# Mutating a helical minibinder against a probable bacterial regulator

The starting design was a 69-residue minibinder that laid its second and third helices against the probable transcriptional regulatory protein HMPREF0357_10480.

Target sequence: MGRAFEVRKASMQKTAAAKTKVYSRYGKEIYMAAKAGIPDPEMNVGLKRIIDEARTKQVPADVIKRAIDKAKGGSEENYHAVRYEGFGPGASSFIVECLTDNDNRTYSEVRNCFTKSKGKIGVNGSVVHGYEHVGLLSFESSDEETIMEILLENEVDLIDIEQEEGHMTVTVDTTSLHKAKEALESKLGEIQFDVLEITYLPNEYVTVEGEDADNFRKIQAMFDEVEDIQEVYHNVKFED

Starting binder sequence: MPEFESEEEAREYKAALAERLLALLEREPNEEVREWFMQHFAAAAGEEDAEQAVETLGMILEDYQAFKQ

Predicted starting complex, target first:
Amino acid sequence: MGRAFEVRKASMQKTAAAKTKVYSRYGKEIYMAAKAGIPDPEMNVGLKRIIDEARTKQVPADVIKRAIDKAKGGSEENYHAVRYEGFGPGASSFIVECLTDNDNRTYSEVRNCFTKSKGKIGVNGSVVHGYEHVGLLSFESSDEETIMEILLENEVDLIDIEQEEGHMTVTVDTTSLHKAKEALESKLGEIQFDVLEITYLPNEYVTVEGEDADNFRKIQAMFDEVEDIQEVYHNVKFED
Amino acid sequence: MPEFESEEEAREYKAALAERLLALLEREPNEEVREWFMQHFAAAAGEEDAEQAVETLGMILEDYQAFKQ
């Protein structure tokens, strides 16, 4: 199993587990877009864009409606993004992306996740250099040359492309994810993507065993309980 | 975290802890590290609830001391 397989597997396992976090994230983003302008997607391009994205992620309509209504109701919440980094059990590391309206609460809760799981919160920059911040696409295809040609022809900032067992894994600059999707679908018709996301890809995967595996499961469960945390990235590969 | 018998006691402890931590951070030679801790220090020091501020400042101090080891 090569790197492309491990990247695809990790992304798909993460996506299957994360529905509640996806809904929370889009609820906050829709609220902020609605609050920043007119709370009507027909009159607010930023709001329409984020709603369309939410729909592609299967965010329920009532989540979308509640977020818009909250913005109309004069709520004073003001969310902003904050990123934490830390060292987990064994050789594991984490990048933790949050949307928060209270920096003190978020720092304390994220720090607690690390310390309770025998890890340590780090200074930003201490972990992220072991990762690449990229756009990632995965779909069924065996024709690497055609995919590469389409992407280069459309000036997509391609970082890597690899075919493995009938699946294409394409890594692009974060700013090229949408362009890559559009270029591919324009030439090949609608594609069923297994993976279509902005992510942090670890340069190397590690394994955890024994007590370190127990602590790894614990820190992930604790991250899931923190409402401010929206995305968690790590370098641990799963063994079957 | 200390337990306080009054709001004034908590505020005095907060002020002393904030002064100590600020002095340490101002001497940090690595700019990126200093800015990371300063950002969290500023948020914690601005917290109106003195007991909450003390708790967070204490966490920041512990993390900075661990980083220096």

From binder helix 2, Val33, Trp36 and Phe37 gathered around Val123 in a target loop, joined by Phe67 from helix 3. The binder's His40, Thr56, Ile60 and Asp63 met Tyr107 on a target helix, while its Met59, Glu62 and Asp63 engaged target Arg111, one turn along. Binder Ala43 and Ala44 made backbone hydrogen bonds to target Asn104.

All structures and shifts in binding described here were computed, not measured. Each round mutated the incumbent, the best design up to that point.

## Round 1: p.Trp36His

With p.Trp36His, predicted binding was weaker. The tryptophan had lain against target Tyr84, Val123 and Asn124, whereas the mutant could not be placed reliably. Histidine's smaller, more polar ring probably covered this patch less well.

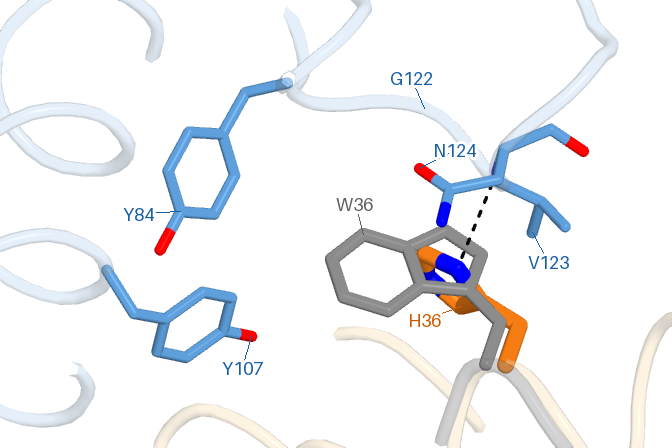
Binder p.Trp36His, with the old side chain gray, the new one orange, and target residues including Tyr84, Val123 and Asn124 blue. Throughout, dashed lines are the polar contacts of just the one model drawn; a bond that most other predictions lack is treated as absent in the text.

## Round 2: p.Asp63Gly

The mutation p.Asp63Gly ranked far worse. Aspartate had hydrogen-bonded to target Tyr107 and rested against Arg111, forming a salt bridge with it. Glycine has no side chain for these roles and can also loosen a helix, which may explain why no dependable binding arrangement emerged.

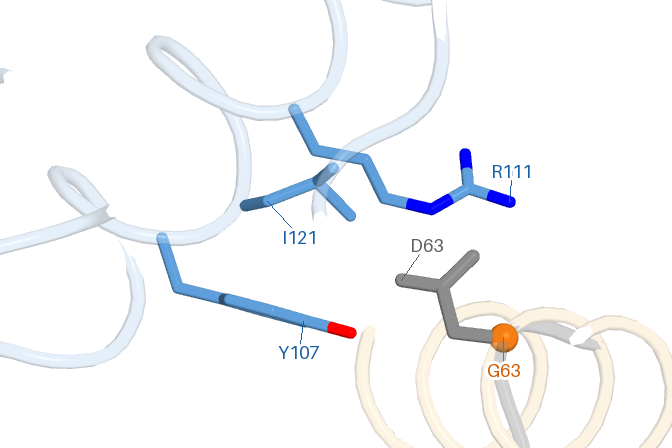
Binder p.Asp63Gly, laid onto the earlier design's pose, with target Tyr107, Arg111 and Ile121.

## Round 3: p.Glu47Lys

Reversing a charge with p.Glu47Lys was computed to be unfavorable. This binder loop glutamate had only grazed target Asn104, and the lysine variant's placement was uncertain. So marginal a contact did not explain the result.

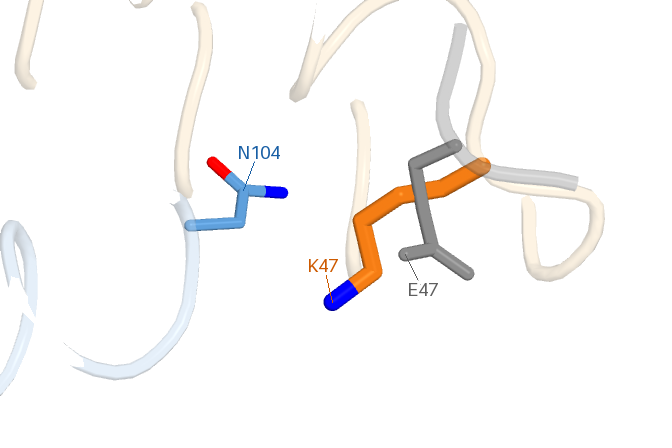
Binder p.Glu47Lys beside target Asn104.

## Round 4: p.Phe37Tyr

The modelled interaction got weaker with p.Phe37Tyr. Phenylalanine had pressed against target Val123 from helix 2, but the mutant's contacts could not be assigned with confidence. Tyrosine adds a hydroxyl that a valine side chain cannot hydrogen-bond to, plausibly a poor match for this nonpolar spot.

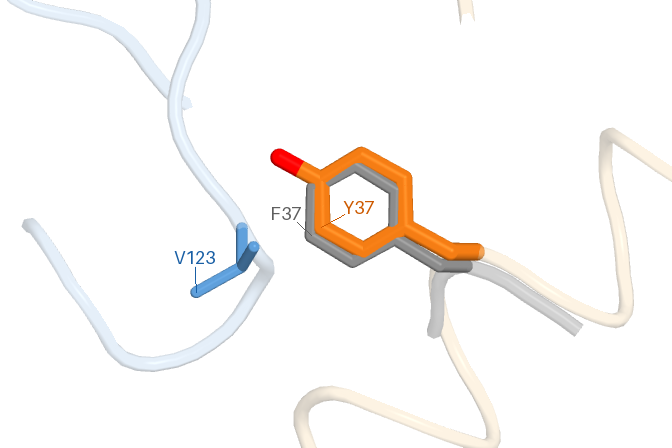
Binder p.Phe37Tyr beside target Val123.

## Round 5: p.Trp36Val

Predicted binding was much weaker after p.Trp36Val, and no clear docking geometry resulted. A short, branched valine probably could not span target Tyr84, Val123 and Asn124 as the indole had. Histidine's milder penalty suggested that even a small ring preserved something useful.

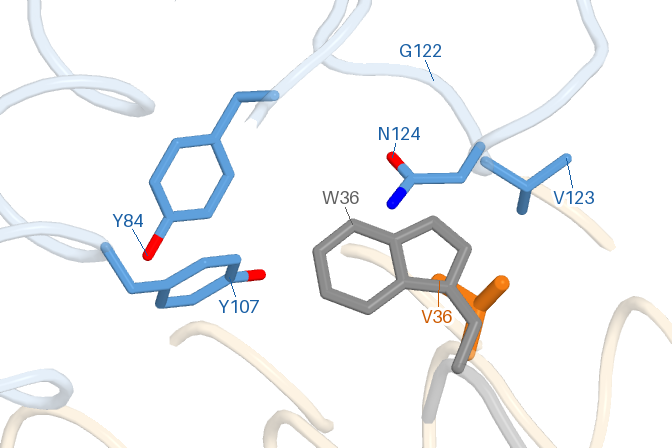
Binder p.Trp36Val among target residues including Tyr84, Val123 and Asn124.

## Round 6: p.Ala44Met

The p.Ala44Met variant ranked worse. Alanine, in helix 2, had made a backbone hydrogen bond to target Asn104. A long methionine might have hindered that close approach, although the mutant complex was too uncertain to show it.

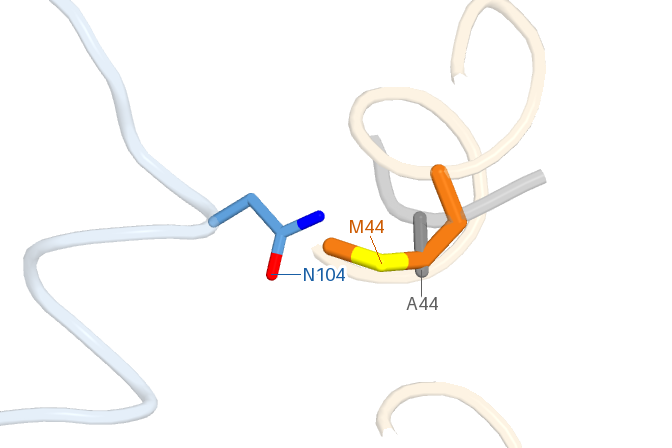
Binder p.Ala44Met with target Asn104.

## Round 7: p.Glu62Met

Introducing p.Glu62Met weakened predicted binding. The helix 3 glutamate had formed a salt bridge with target Arg111, which neutral methionine cannot do. No trustworthy placement was obtained, but the missing charge pair was a likely cause.

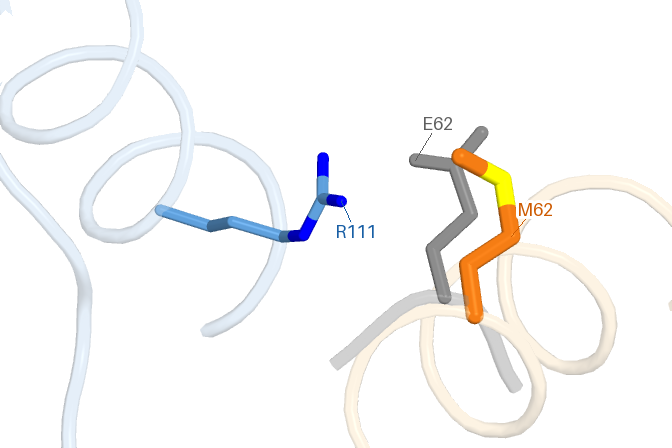
Binder p.Glu62Met with target Arg111.

## Round 8: p.Met59Trp

With p.Met59Trp, predicted binding was essentially unchanged, and the mutation was not kept. Tryptophan preserved methionine's packing against target Ser108 and Arg111, and added both packing and a backbone hydrogen bond to Tyr107. This helix 3 position evidently had room for a large ring, yet extra contacts brought no net benefit.

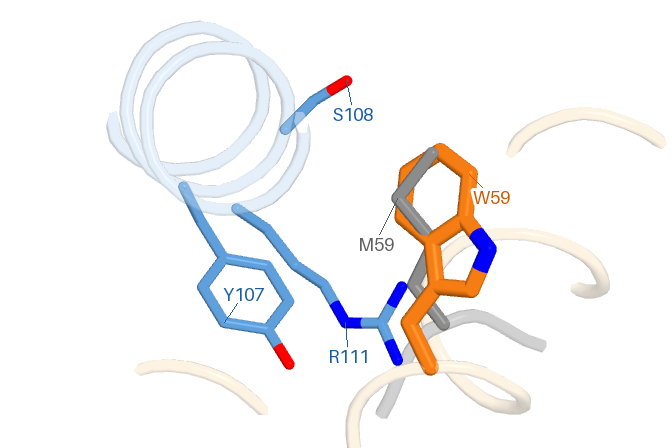
Binder p.Met59Trp with target Tyr107, Ser108 and Arg111.

## Round 9: p.Phe67Lys

The substitution p.Phe67Lys was computed to be highly unfavorable. Phenylalanine had covered target Val123 from helix 3, and the lysine variant found no convincing position. A flexible, charged side chain was presumably a poor substitute for a hydrophobic ring here.

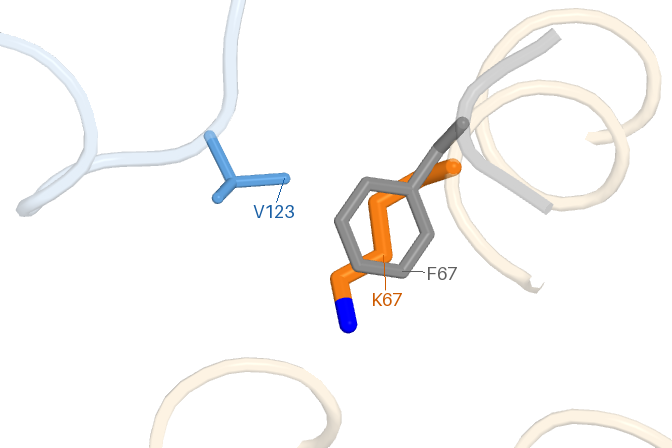
Binder p.Phe67Lys near target Val123.

## Round 10: p.Asp63Asn

The modelled interaction became far weaker with p.Asp63Asn. Asparagine resembles aspartate in size and can still hydrogen-bond, but lacks the charge for a salt bridge to target Arg111. Although the mutant's contacts were unresolved, this result and the glycine one together suggested that the carboxylate itself mattered beside target Tyr107 and Arg111.

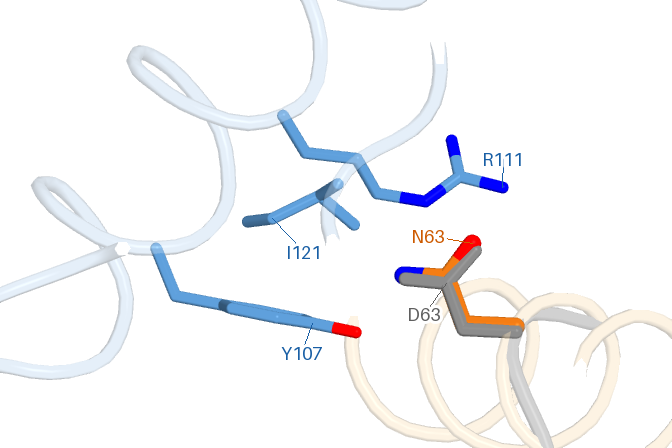
Binder p.Asp63Asn, superimposed on the earlier design's pose, with target Tyr107, Arg111 and Ile121.

## Round 11: p.His40Tyr

The design carrying p.His40Tyr ranked worse. Histidine had nestled against target Tyr84 and Tyr107 from helix 2. The longer tyrosine may have fitted poorly beside those rings, but there was no reliable model of the complex to confirm this.

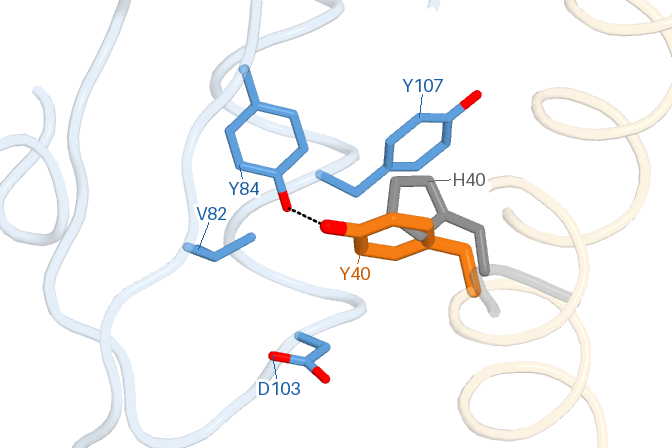
Binder p.His40Tyr with target Val82, Tyr84, Asp103 and Tyr107.

## Round 12: p.Ala44Val

Predicted binding weakened with p.Ala44Val. Alanine's backbone hydrogen bond to target Asn104 gave way to a glancing contact, and binder Thr56 lost its packing against target Tyr107. The branched side chain may have shifted how the helices sat.

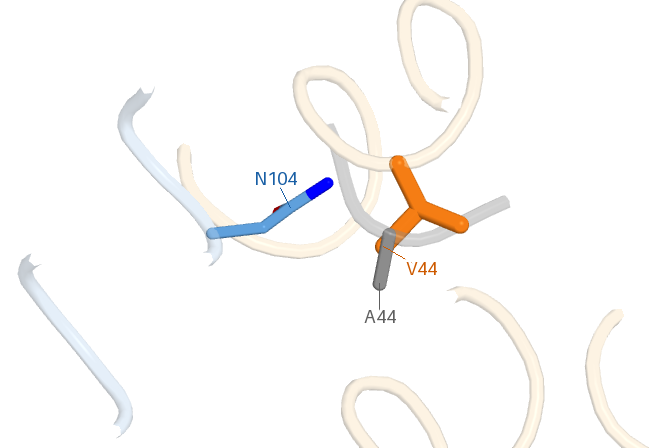
Binder p.Ala44Val near target Asn104.

## Round 13: p.Ala44Gly

Removing a methyl group with p.Ala44Gly was computed to be unfavorable. Glycine could in principle keep the backbone bond to target Asn104, but the binder's position was left in doubt. With larger and smaller residues both ranking worse, alanine seemed to offer a useful mix of compactness and helix stability.

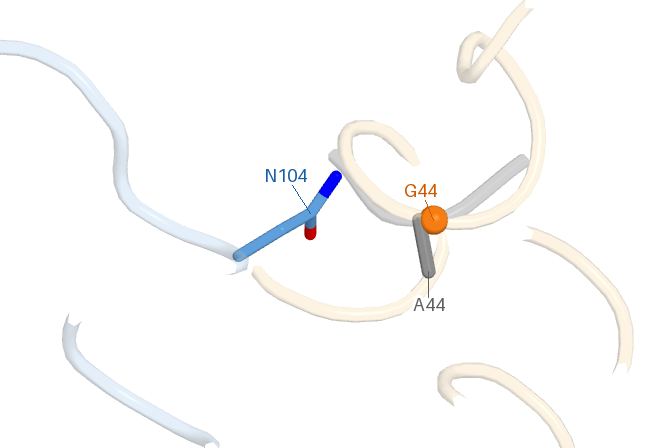
Binder p.Ala44Gly beside target Asn104.

## Round 14: p.Glu47Phe

The mutation p.Glu47Phe ranked worse, leaving the starting design as the incumbent. Glutamate had merely brushed target Asn104, and the mutant had no well-defined placement, so contacts offered little explanation. Since lysine had also lost ground, the native acid may have helped the binder's loop or its charge balance.

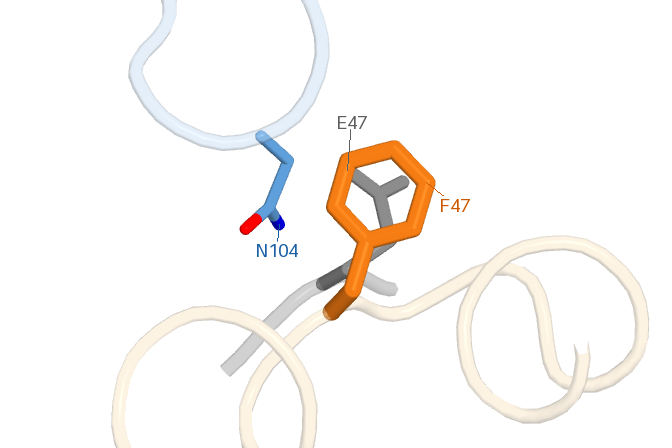
Binder p.Glu47Phe with target Asn104.

## Round 15: p.Met59Tyr

With p.Met59Tyr, predicted binding was stronger, and this variant became the incumbent. Like methionine, tyrosine lay against target Ser108 and Arg111. Elsewhere, binder Asp63 traded its packing against target Arg111 for packing against Ile121, and binder Thr56 lost its contact with target Tyr107.

A flat ring can suit an arginine neighbor, but tryptophan had given no gain, so aromatic character alone was not enough. Tyrosine's particular size or its hydroxyl may have allowed a better fit.

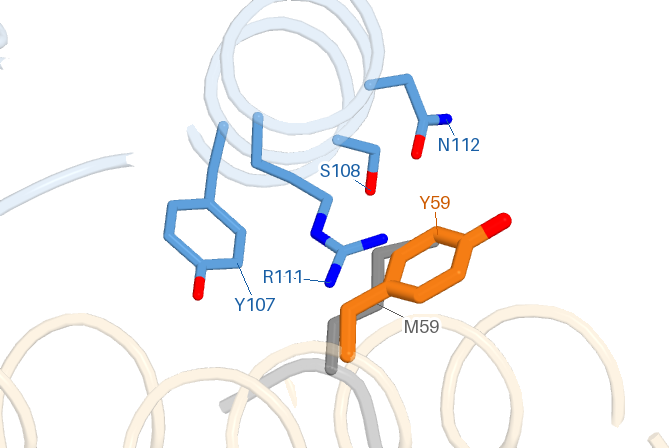
Binder p.Met59Tyr with target Tyr107, Ser108, Arg111 and Asn112.

## Round 16: p.Trp36His

Repeated on the Tyr59 incumbent, p.Trp36His ranked far worse and was discarded. In this background, tryptophan had contacted target Tyr107, Val123 and Asn124, hydrogen-bonding to the last. Histidine still touched Val123 and Asn124 and bonded to the Asn124 backbone, but no longer reached Tyr107.

Binder Val33 also came away from target Val123. Binder Thr56 regained target Tyr107, and the packing of binder Asp63 moved from target Ile121 back to Arg111, reversing the shifts of round 15. The large indole thus appeared to help seat the wider interface.

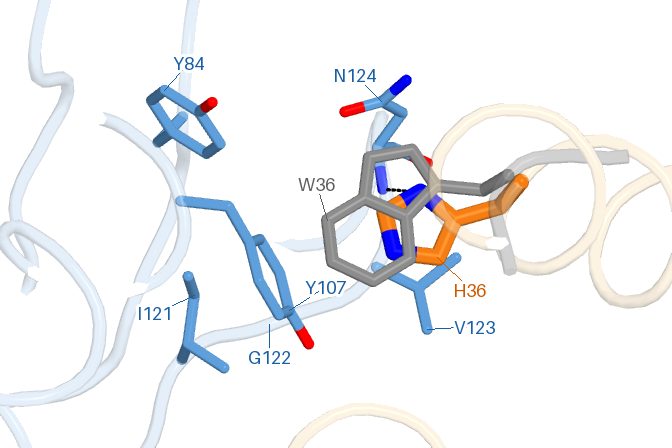
Binder p.Trp36His among target residues including Tyr107, Ile121, Val123 and Asn124.

## Round 17: p.Glu32Asn

The modelled interaction got much stronger with p.Glu32Asn, which was retained alongside Tyr59. Neither residue at this helix 2 position touched the target consistently, so direct contacts did not explain the gain. Elsewhere, binder Ala66 acquired a backbone hydrogen bond to Lys120 in the target loop. Removing a negative charge or altering local helix geometry may have acted indirectly.

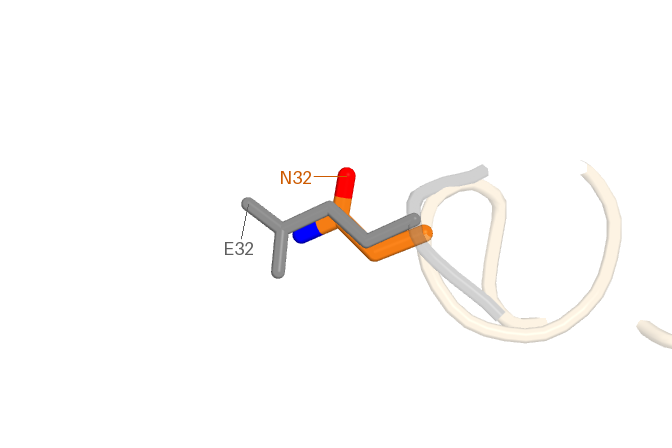
Binder p.Glu32Asn, with no target residue close enough to be drawn.

## The resulting design

The best design overall was p.Glu32Asn/p.Met59Tyr, which ranked far better than the start and had a confidently predicted interface.

Final binder sequence: MPEFESEEEAREYKAALAERLLALLEREPNENVREWFMQHFAAAAGEEDAEQAVETLGYILEDYQAFKQ

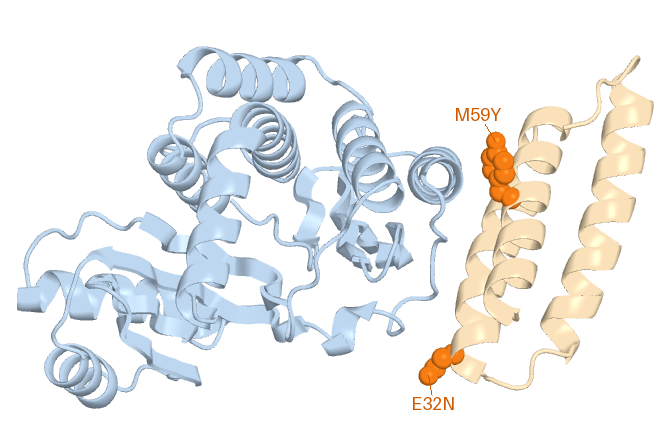
The whole final complex, with the target pale blue, the binder pale orange and side chains that differ from the start as orange spheres.

## What the predictions favored

Around target Val123, the predictions favored a hydrophobic cluster of binder Val33, Trp36, Phe37 and Phe67. Position 36 needed the broad tryptophan ring, which in the final design also reached target Tyr84, Tyr107 and Asn124.

Along the target helix, they favored acids at binder positions 62 and especially 63 to pair with target Arg111, and tyrosine at binder position 59 against target Ser108 and Arg111. Binder His40, Thr56 and Ile60 packed around target Tyr107, while backbone hydrogen bonds linked binder Ala43 to target Asn104 and binder Ala66 to target Lys120. Alanine at binder position 44 was preferred, as were Asn32 and Glu47, despite those two making little or no contact.

The changes to avoid most were shrinking binder Trp36, neutralizing Asp63 and replacing Phe67 with lysine. Neutralizing Glu62 or placing tyrosine at binder position 37 or 40 carried smaller but clear predicted costs.